# Designing a nanobody against a PqqD family protein

The target is a PqqD family protein, or possibly one domain of it, from unclassified Gemmatimonadota.

Target sequence: MRLPTADPQVICCGVAGGAVLLSTEQEVYYGLNTVGAYVWEHLPPVCQTVEQLSAALSALHPDVPVESIRADIQELLDALGAHGLVHSPVGAPTCDDSVAPHSVS

Starting nanobody (VHH): EVQLVESGGGLVQPGGSLRLSCAASGRSPLFYDMGWFRQAPGKGRELVASISSDGGSTYYPDSVEGRFTISRDNAKRMVYLQMNSLRAEDTAVYYCAAPGLLRPIGEWNYWGQGTQVTVSS

This is the structural model for those sequences.
């Protein structure tokens, strides 16, 4: 599943324990914890798919089931989309989807 | 979808101690920041402790600093509040709370139902 892309009008500032996102259009600040900041920093072009991002984060948190990590990532992406902070990839099916396979399963 | 359940409240004498527990259930992320709030009768909710998702940063207001200690065990999905040197003014309902993964600054999205702490001589 492909990751959304960050809205270019959003400014991200790293802070201790996470990040702050500023929507310059809305003039609203959003807080992200360390995991949320990791997700934001790994949006395209760093990672291309939810599966890639889930695998990378799972390697950092071996005691957490990857299914829980994927669910948390999806919850965050949904919230980011609902606040206009990211945009779904629209008709970008032209590239191969070689990054779609599961990391290890 | 995160569910928070507090336990460990009760009646205690001034100068005594209690340990509150907060169990997180449902499929909530283990790495949310967590906080403890209290609400005395007729007053607003007051943050009394918070802890970062990895446990590396904690915060306490002056009213409880040195007496209260927040901790967490992410493997067990538990957050604790150790309350020492309790005073009558600590009497309140204590709530465990968590923000979502994304929030407006200062917003806490998930709350337990609370556990009563009563400090009486």
């Amino acid at each position: 599943m492909r990751l959304p892309t960050a809205d270019p009008q959003v400014i991200c500032c790293g802070v201790a324990g996470g990040a702050v996102l500023l929507s310059t259009e809305q003039e609203v600040y959003y807080g992200l914890n360390t995991v949320g900041a990791y997700v934001w920093e790994h949006l395209p072009p760093v990672c291309q798919t939810v599966e890639q991002l889930s695998a990378a984060l799972s390697a950092l948190h071996p005691d957490v089931p990857v299914e829980s990590i994927r669910a948390d990532i999806q919850e965050l992406l949904d919230a980011l989309g609902a606040h206009g902070l990211v945009h779904s990839p629209v008709g970008a099916p032209t590239c191969d989807d070689s990054v779609a396979p599961h990391s290890v399963s | 979808e995160v569910q928070l359940v507090e336990s460990g409240g009760g009646l205690v004498q001034p100068g005594g101690s209690l340990r509150l527990s907060c169990a997180a259930s449902g499929r909530s992320p283990l790495f949310y920041d967590m906080g403890w709030f209290r609400q005395a009768p007729g007053k607003g909710r007051e943050l009394v402790a918070s802890i970062s998702s990895d446990g590396g940063s904690t915060y306490y207001p002056d009213s409880v600093e040195g007496r209260f200690t927040i901790s967490r065990d992410n493997a067990k999905r538990m957050v604790y509040l150790q309350m020492n040197s309790l005073r009558a003014e600590d009497t309140a309902v204590y709530y465990c709370a968590a923000p979502g993964l994304l929030r407006p600054i200062g917003e806490w999205n998930y709350w337990g139902q609370g556990t009563q702490v009563t400090v009486s001589s």

The site spans a target strand (Y29 to L32), adjoining N33 and V35, a loop carrying H61, D63 and V64, and a helix from S68 to H83. Initially, the binder's CDR1 touches target V35 and V64, while CDR3 lies along the strand and covers target L76, A79 and L80.

Every structure here is a prediction, and every outcome is inferred from those structures without any measurement. Numbering is sequential along each chain rather than by an antibody scheme. All edits are to the binder, and each variant is compared with the parent, the best design so far.

## CDR1 and CDR3 across the site

Problem: How does the starting design respond to S28N/G100K, in CDR1 and CDR3?

Solution: The pair is predicted to be beneficial and becomes the parent. Binder S28 only grazed target D72, whereas the longer asparagine hydrogen-bonds to D72 and the S68 backbone. Binder R27 also gains a salt bridge to target D72. Position 100 makes no lasting contact either way, so CDR1 is the likelier source of the gain.

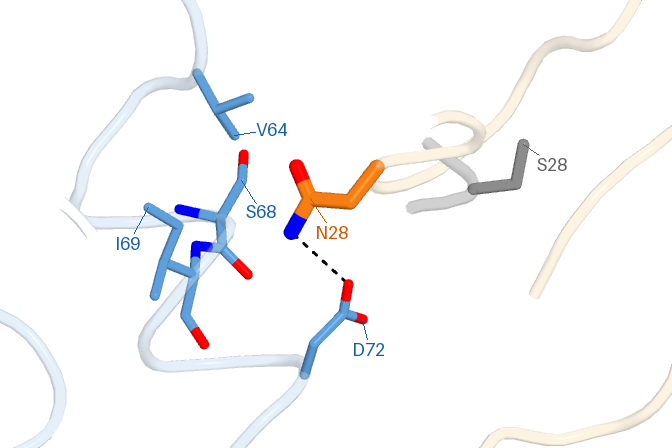
S28N near target V64, S68 and D72, with the old binder laid onto the new pose (old side chain gray, new orange, target residues blue). Only one of the repeated predictions is pictured each time, with dashes for its possible hydrogen bonds; some don't hold up in repeat predictions, and the text doesn't count them.

Problem: What follows from R27S/I105W?

Solution: It is expected to reduce affinity sharply, and no reliable complex emerges. Serine cannot replace binder R27's salt bridges to target D72 and E75. Tryptophan may also crowd target V20, Y29 and Y30, where isoleucine rested. Either edit could be responsible.

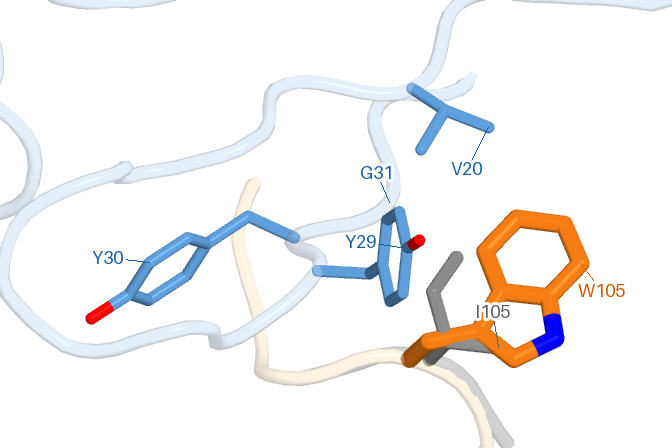
I105W beside target V20, Y29 and Y30.

Problem: How does F31Y/D33Y/S53T, spanning CDR1 and CDR2, fare?

Solution: It is predicted to be strongly deleterious, with no dependable pose. Binder F31 lay among target V35, L57, H61 and I69, a largely nonpolar pocket that may not welcome a hydroxyl. The other edits add bulk near target N33 and T34, so the cause is unresolved.

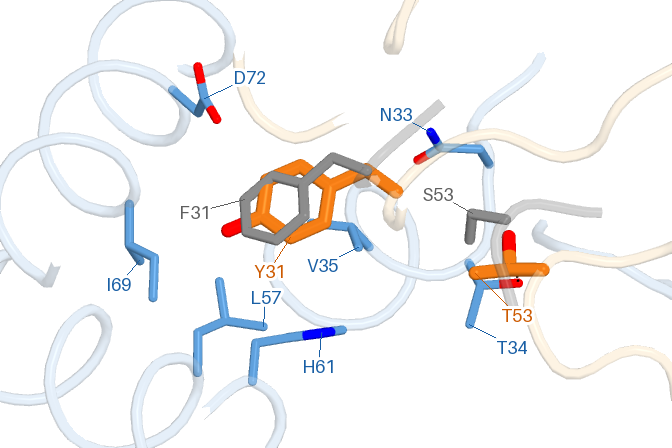
F31Y and S53T with target T34, V35, H61 and I69.

Problem: What does L30S/F31L/I105P do?

Solution: This variant is expected to enhance affinity greatly and is the new parent. Binder S30 hydrogen-bonds to target D63, which leucine hardly reached. Binder L31 retains target V35, H61 and I69, and binder Y32 gains a hydrogen bond to target D72. In CDR3, proline still touches target Y29 but gives up the backbone hydrogen bond to it. A better-seated CDR1 is plausible, though no edit is isolated.

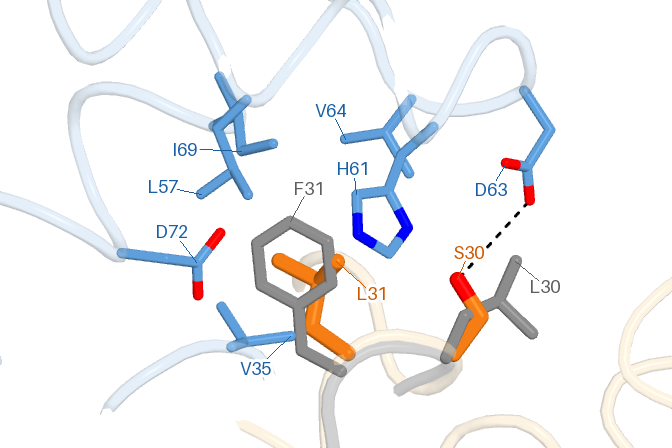
F31L and L30S near target V35, H61 and D63.

Problem: What is the effect of N28Y/D33N/L101K?

Solution: The prediction is strongly deleterious. Binder K101 gains a salt bridge to target D72, and binder N33 a hydrogen bond to the target G17 backbone. However, tyrosine loses position 28's hydrogen bonds, lysine leaves target L76, and binder R27 and Y32 no longer press against target D72. The new polar contacts apparently cannot repay these losses.

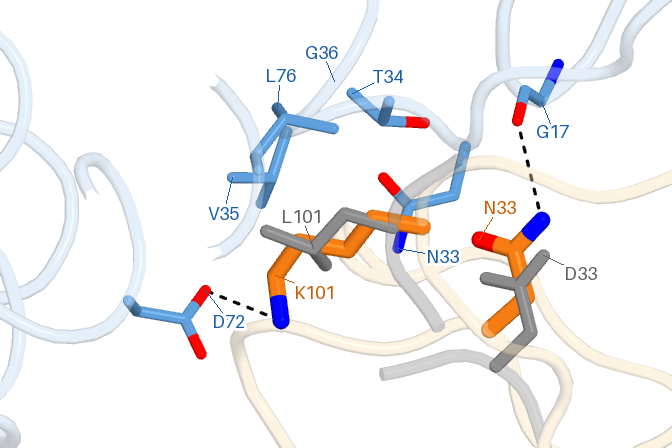
L101K and D33N with target G17, N33, D72 and L76.

## The hydrophobic patch under CDR3

Problem: How does S57T/L102F compare with the parent?

Solution: It is expected to reduce affinity substantially. Binder L102 nestles among target Y30, L32, A79, L80 and L85, and phenylalanine adds L76 and H83. Yet binder L31 loses target I69, and binder N28 loses a hydrogen bond to target S68. With position 57 still only brushing the target, the ring may be shifting the binder at CDR1's expense.

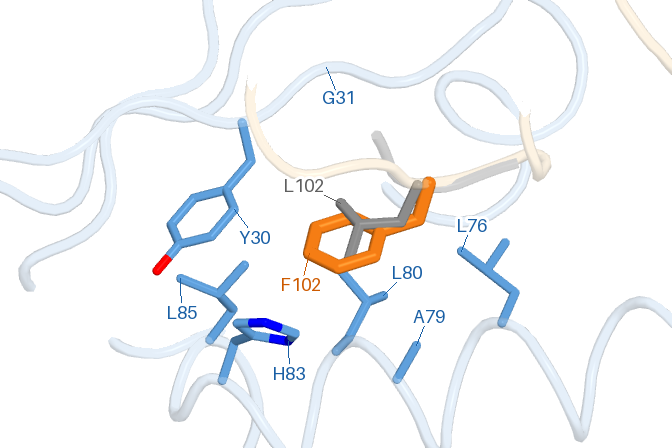
L102F among target Y30, L76, L80 and H83.

Problem: What happens with L31I/L102V?

Solution: These conservative edits are predicted to be highly deleterious. Binder I31 loses target H61 and I69, V102 trades target L85 for H83, and R27's salt bridge to target D72 disappears. Both new side chains branch close to the backbone and probably fit their pockets less well than leucine.

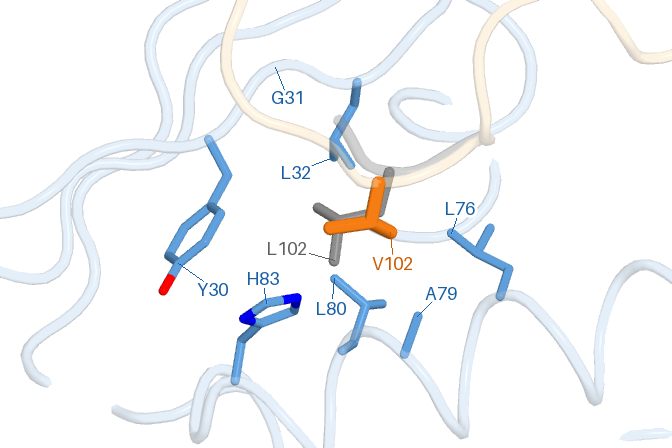
L102V near target Y30, L32, A79 and L80.

Problem: How does the parent respond to R27S/L31A/L102G?

Solution: A large drop in affinity is expected, and the binder finds no convincing placement. The edits remove the charge facing target D72 and E75, most of the side chain against V35, and all of the one against L32 and L80. Their separate costs are unknown.

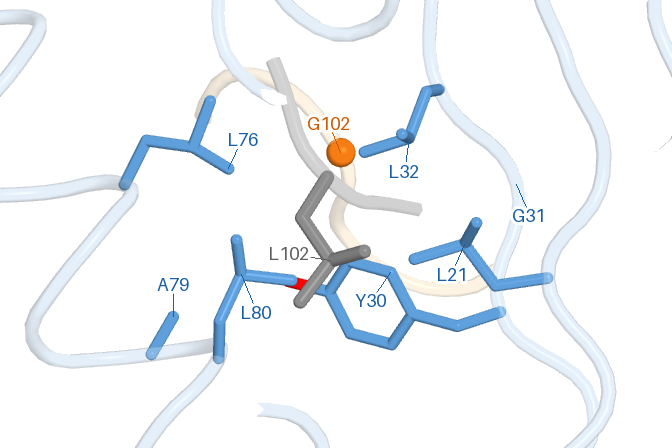
L102G facing target Y30, L32 and L80.

## CDR1 along the target helix

Problem: What comes of N28E/D33R/S57D?

Solution: The combination is predicted to be severely deleterious, leaving the pose uncertain. Glutamate replaces a hydrogen-bond donor to target D72 with a like charge, so repulsion is plausible. The long arginine near target N33 and the aspartate near target G17 could also contribute.

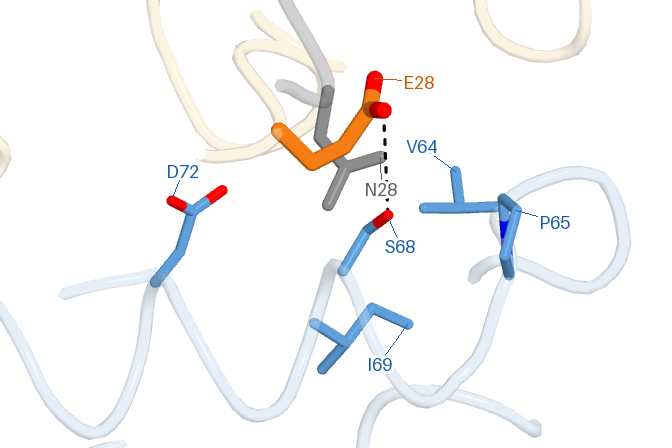
N28E beside target V64, S68 and D72.

Problem: What does S30L/L31F/Y32G do to CDR1?

Solution: It is expected to reduce affinity greatly and yields no trustworthy complex. Leucine cannot hydrogen-bond to target D63, and glycine removes the tyrosine that met target D72. Binder L30 and F31 both docked in the starting design, which casts suspicion on Y32G without proving it responsible.

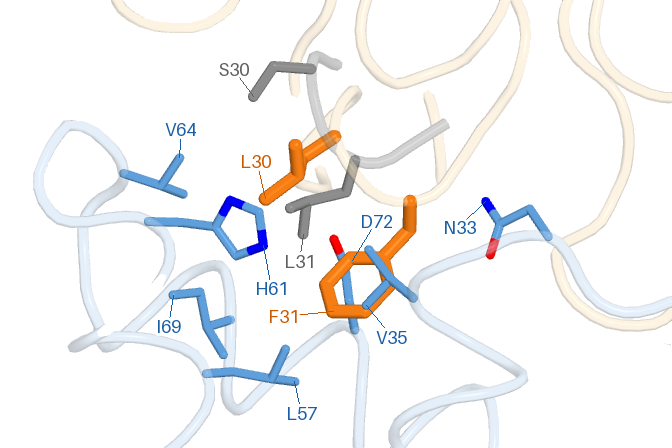
L31F and S30L with target V35, H61 and V64.

Problem: How does N28F/P105I fare?

Solution: It too is predicted to be strongly deleterious. Binder F28 leans on target V64 and S68 but forfeits asparagine's hydrogen bonds to S68 and D72. Binder I105 adds contact with target Y30, though it may loosen a loop that proline stiffened. As with N28Y, a ring seems poorly suited to position 28.

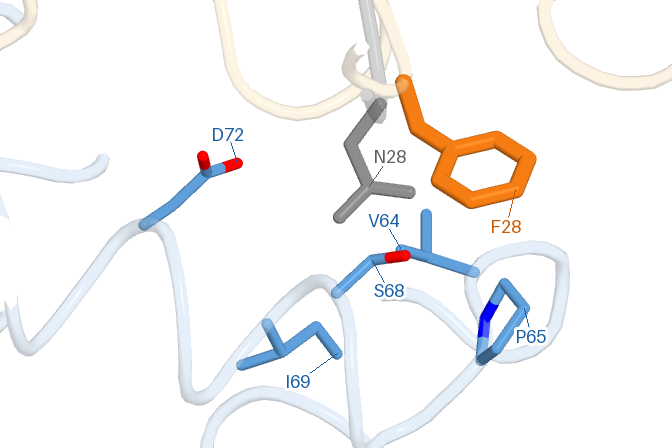
N28F near target V64, S68 and D72.

Problem: What is the result of N28S/S57T/P104R, which alters every CDR?

Solution: It is expected to enhance affinity and takes over as the parent. Binder S28 keeps a hydrogen bond to target D72, while R27 regains target S68. Binder T57 now rests against target A16 and G17, and R104 touches target Y30 as proline did. Binder K100 loses a salt bridge to target E75, so the contacts only partly explain the gain. S57T's presence here points to L102F as the liability in S57T/L102F.

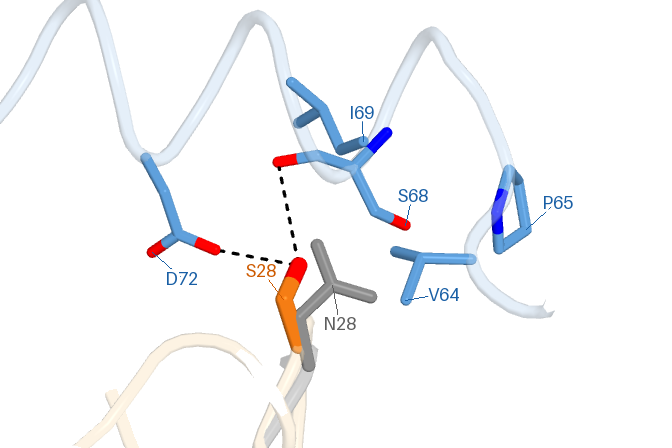
N28S beside target S68 and D72.

## CDR3 and the target strand

Problem: What follows from P29F/P99A/L102F?

Solution: The predicted effect is deleterious. Binder position 29 stays clear of the target, and A99 only skims target N33. Binder F102 again reaches target L76 and H83, while R27 loses its salt bridges to target D72 and E75. This fits a ring that displaces CDR1, although removing the prolines could also reshape the loops.

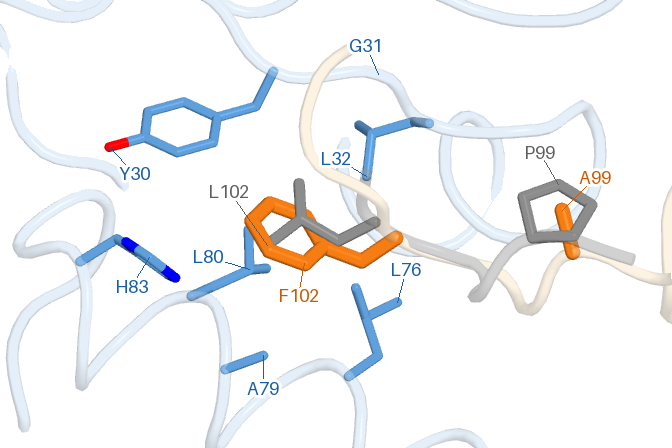
L102F and P99A with target Y30, L32, L76 and H83.

Problem: What does T57S/R103G/R104P do?

Solution: It is expected to reduce affinity. Binder S57 lets go of target A16 and G17, P104 loses target Y30, and L102 loses target L85. Binder G103 preserves the backbone hydrogen bond to target G31, which needs no side chain. The cost may therefore lie in the reversions at 57 and 104.

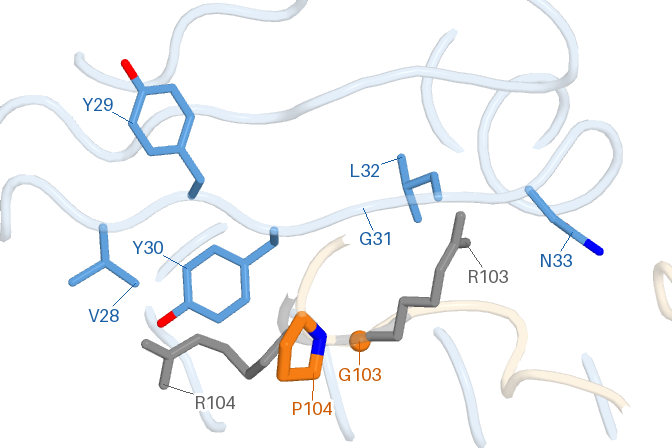
R103G and R104P along target Y29, Y30 and G31.

Problem: How does R27Y/L31D, back in CDR1, compare?

Solution: This pair is predicted to be very deleterious, with no credible binding pose. Tyrosine lacks the positive charge that paired with target D72 and E75. Aspartate would put a negative charge against nonpolar target V35 and close to D72. Either mismatch might suffice.

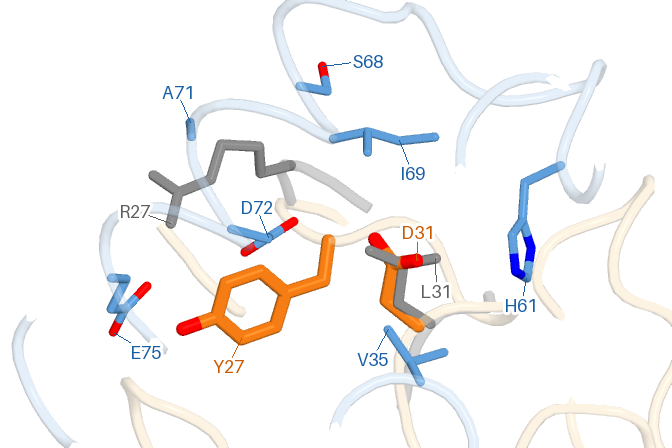
R27Y and L31D laid onto the earlier design's pose, near target V35, D72 and E75.

Problem: What is the effect of L101P/R103G?

Solution: It is predicted to be beneficial and becomes the parent. Binder P101 keeps the backbone hydrogen bond to target N33 and the contact with L76, while G103 stays bonded to target G31. Binder D33 gains hydrogen bonds to target T34, although binder Y32 leaves target D72 and L31 loses its backbone bond to target N33. Proline may hold CDR3 in a favorable shape, but neither edit is tested alone.

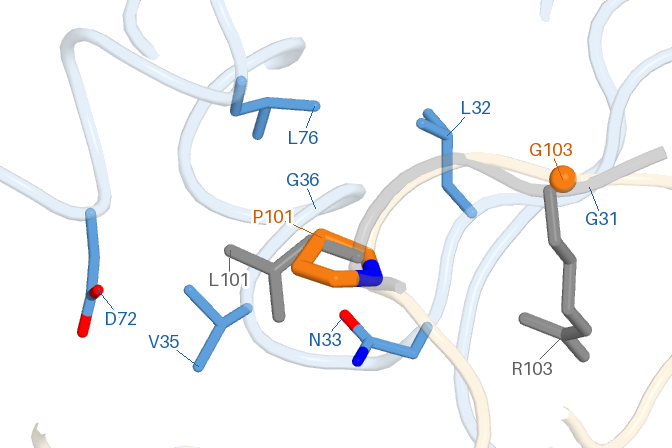
L101P and R103G beside target G31, N33 and L76.

Problem: What happens with P101L/L102F?

Solution: Affinity is expected to fall markedly. Binder L101 touches target V35 but not L76, which F102 now reaches along with H83. Binder P99 loses its hold on target N33, and binder D33 no longer rests against target T34. Once more, the ring's wider coverage comes with losses elsewhere, though removing proline may share the blame.

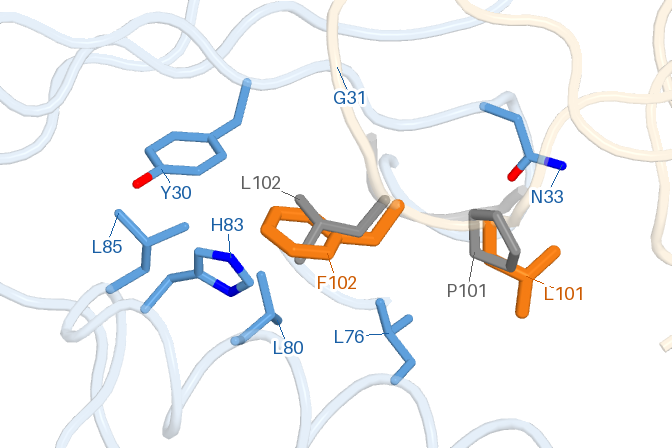
L102F and P101L with target Y30, N33, L76 and H83.

## What the target wants

The best design overall is the L101P/R103G variant. It has a confidently modelled interface and is expected to bind far more strongly than the start, from which it differs by L30S/F31L/S57T/G100K/L101P/R103G/P104R/I105P.

Final sequence: EVQLVESGGGLVQPGGSLRLSCAASGRSPSLYDMGWFRQAPGKGRELVASISSDGGTTYYPDSVEGRFTISRDNAKRMVYLQMNSLRAEDTAVYYCAAPKPLGRPGEWNYWGQGTQVTVSS

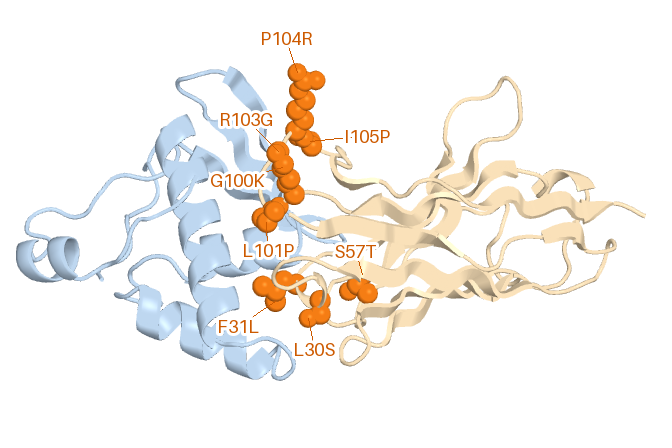
The whole final complex, with the target pale blue, the binder pale orange and side chains that differ from the start as orange spheres.

In CDR1, the predictions favor arginine at 27 against target D72 and E75, and small hydrogen-bond donors at 28 and 30 for target D72 and D63. They favor leucine at 31 against target V35 and H61, and aspartate at 33 beside target T34.

In CDR3, they favor leucine at 102 in the patch formed by target Y30, L32, A79, L80 and L85. Around it, binder P99, P101 and G103 make backbone hydrogen bonds to target N33 and G31, while P105 lies against target Y29 and Y30.

Because the edits came in groups, these preferences are inferences. The predictions argue against removing the charge at binder 27, placing rings or an acid at 28, introducing polar groups at 31, and making 102 larger or smaller. Extra contacts at one position appear to be a poor trade when they unseat the other loop.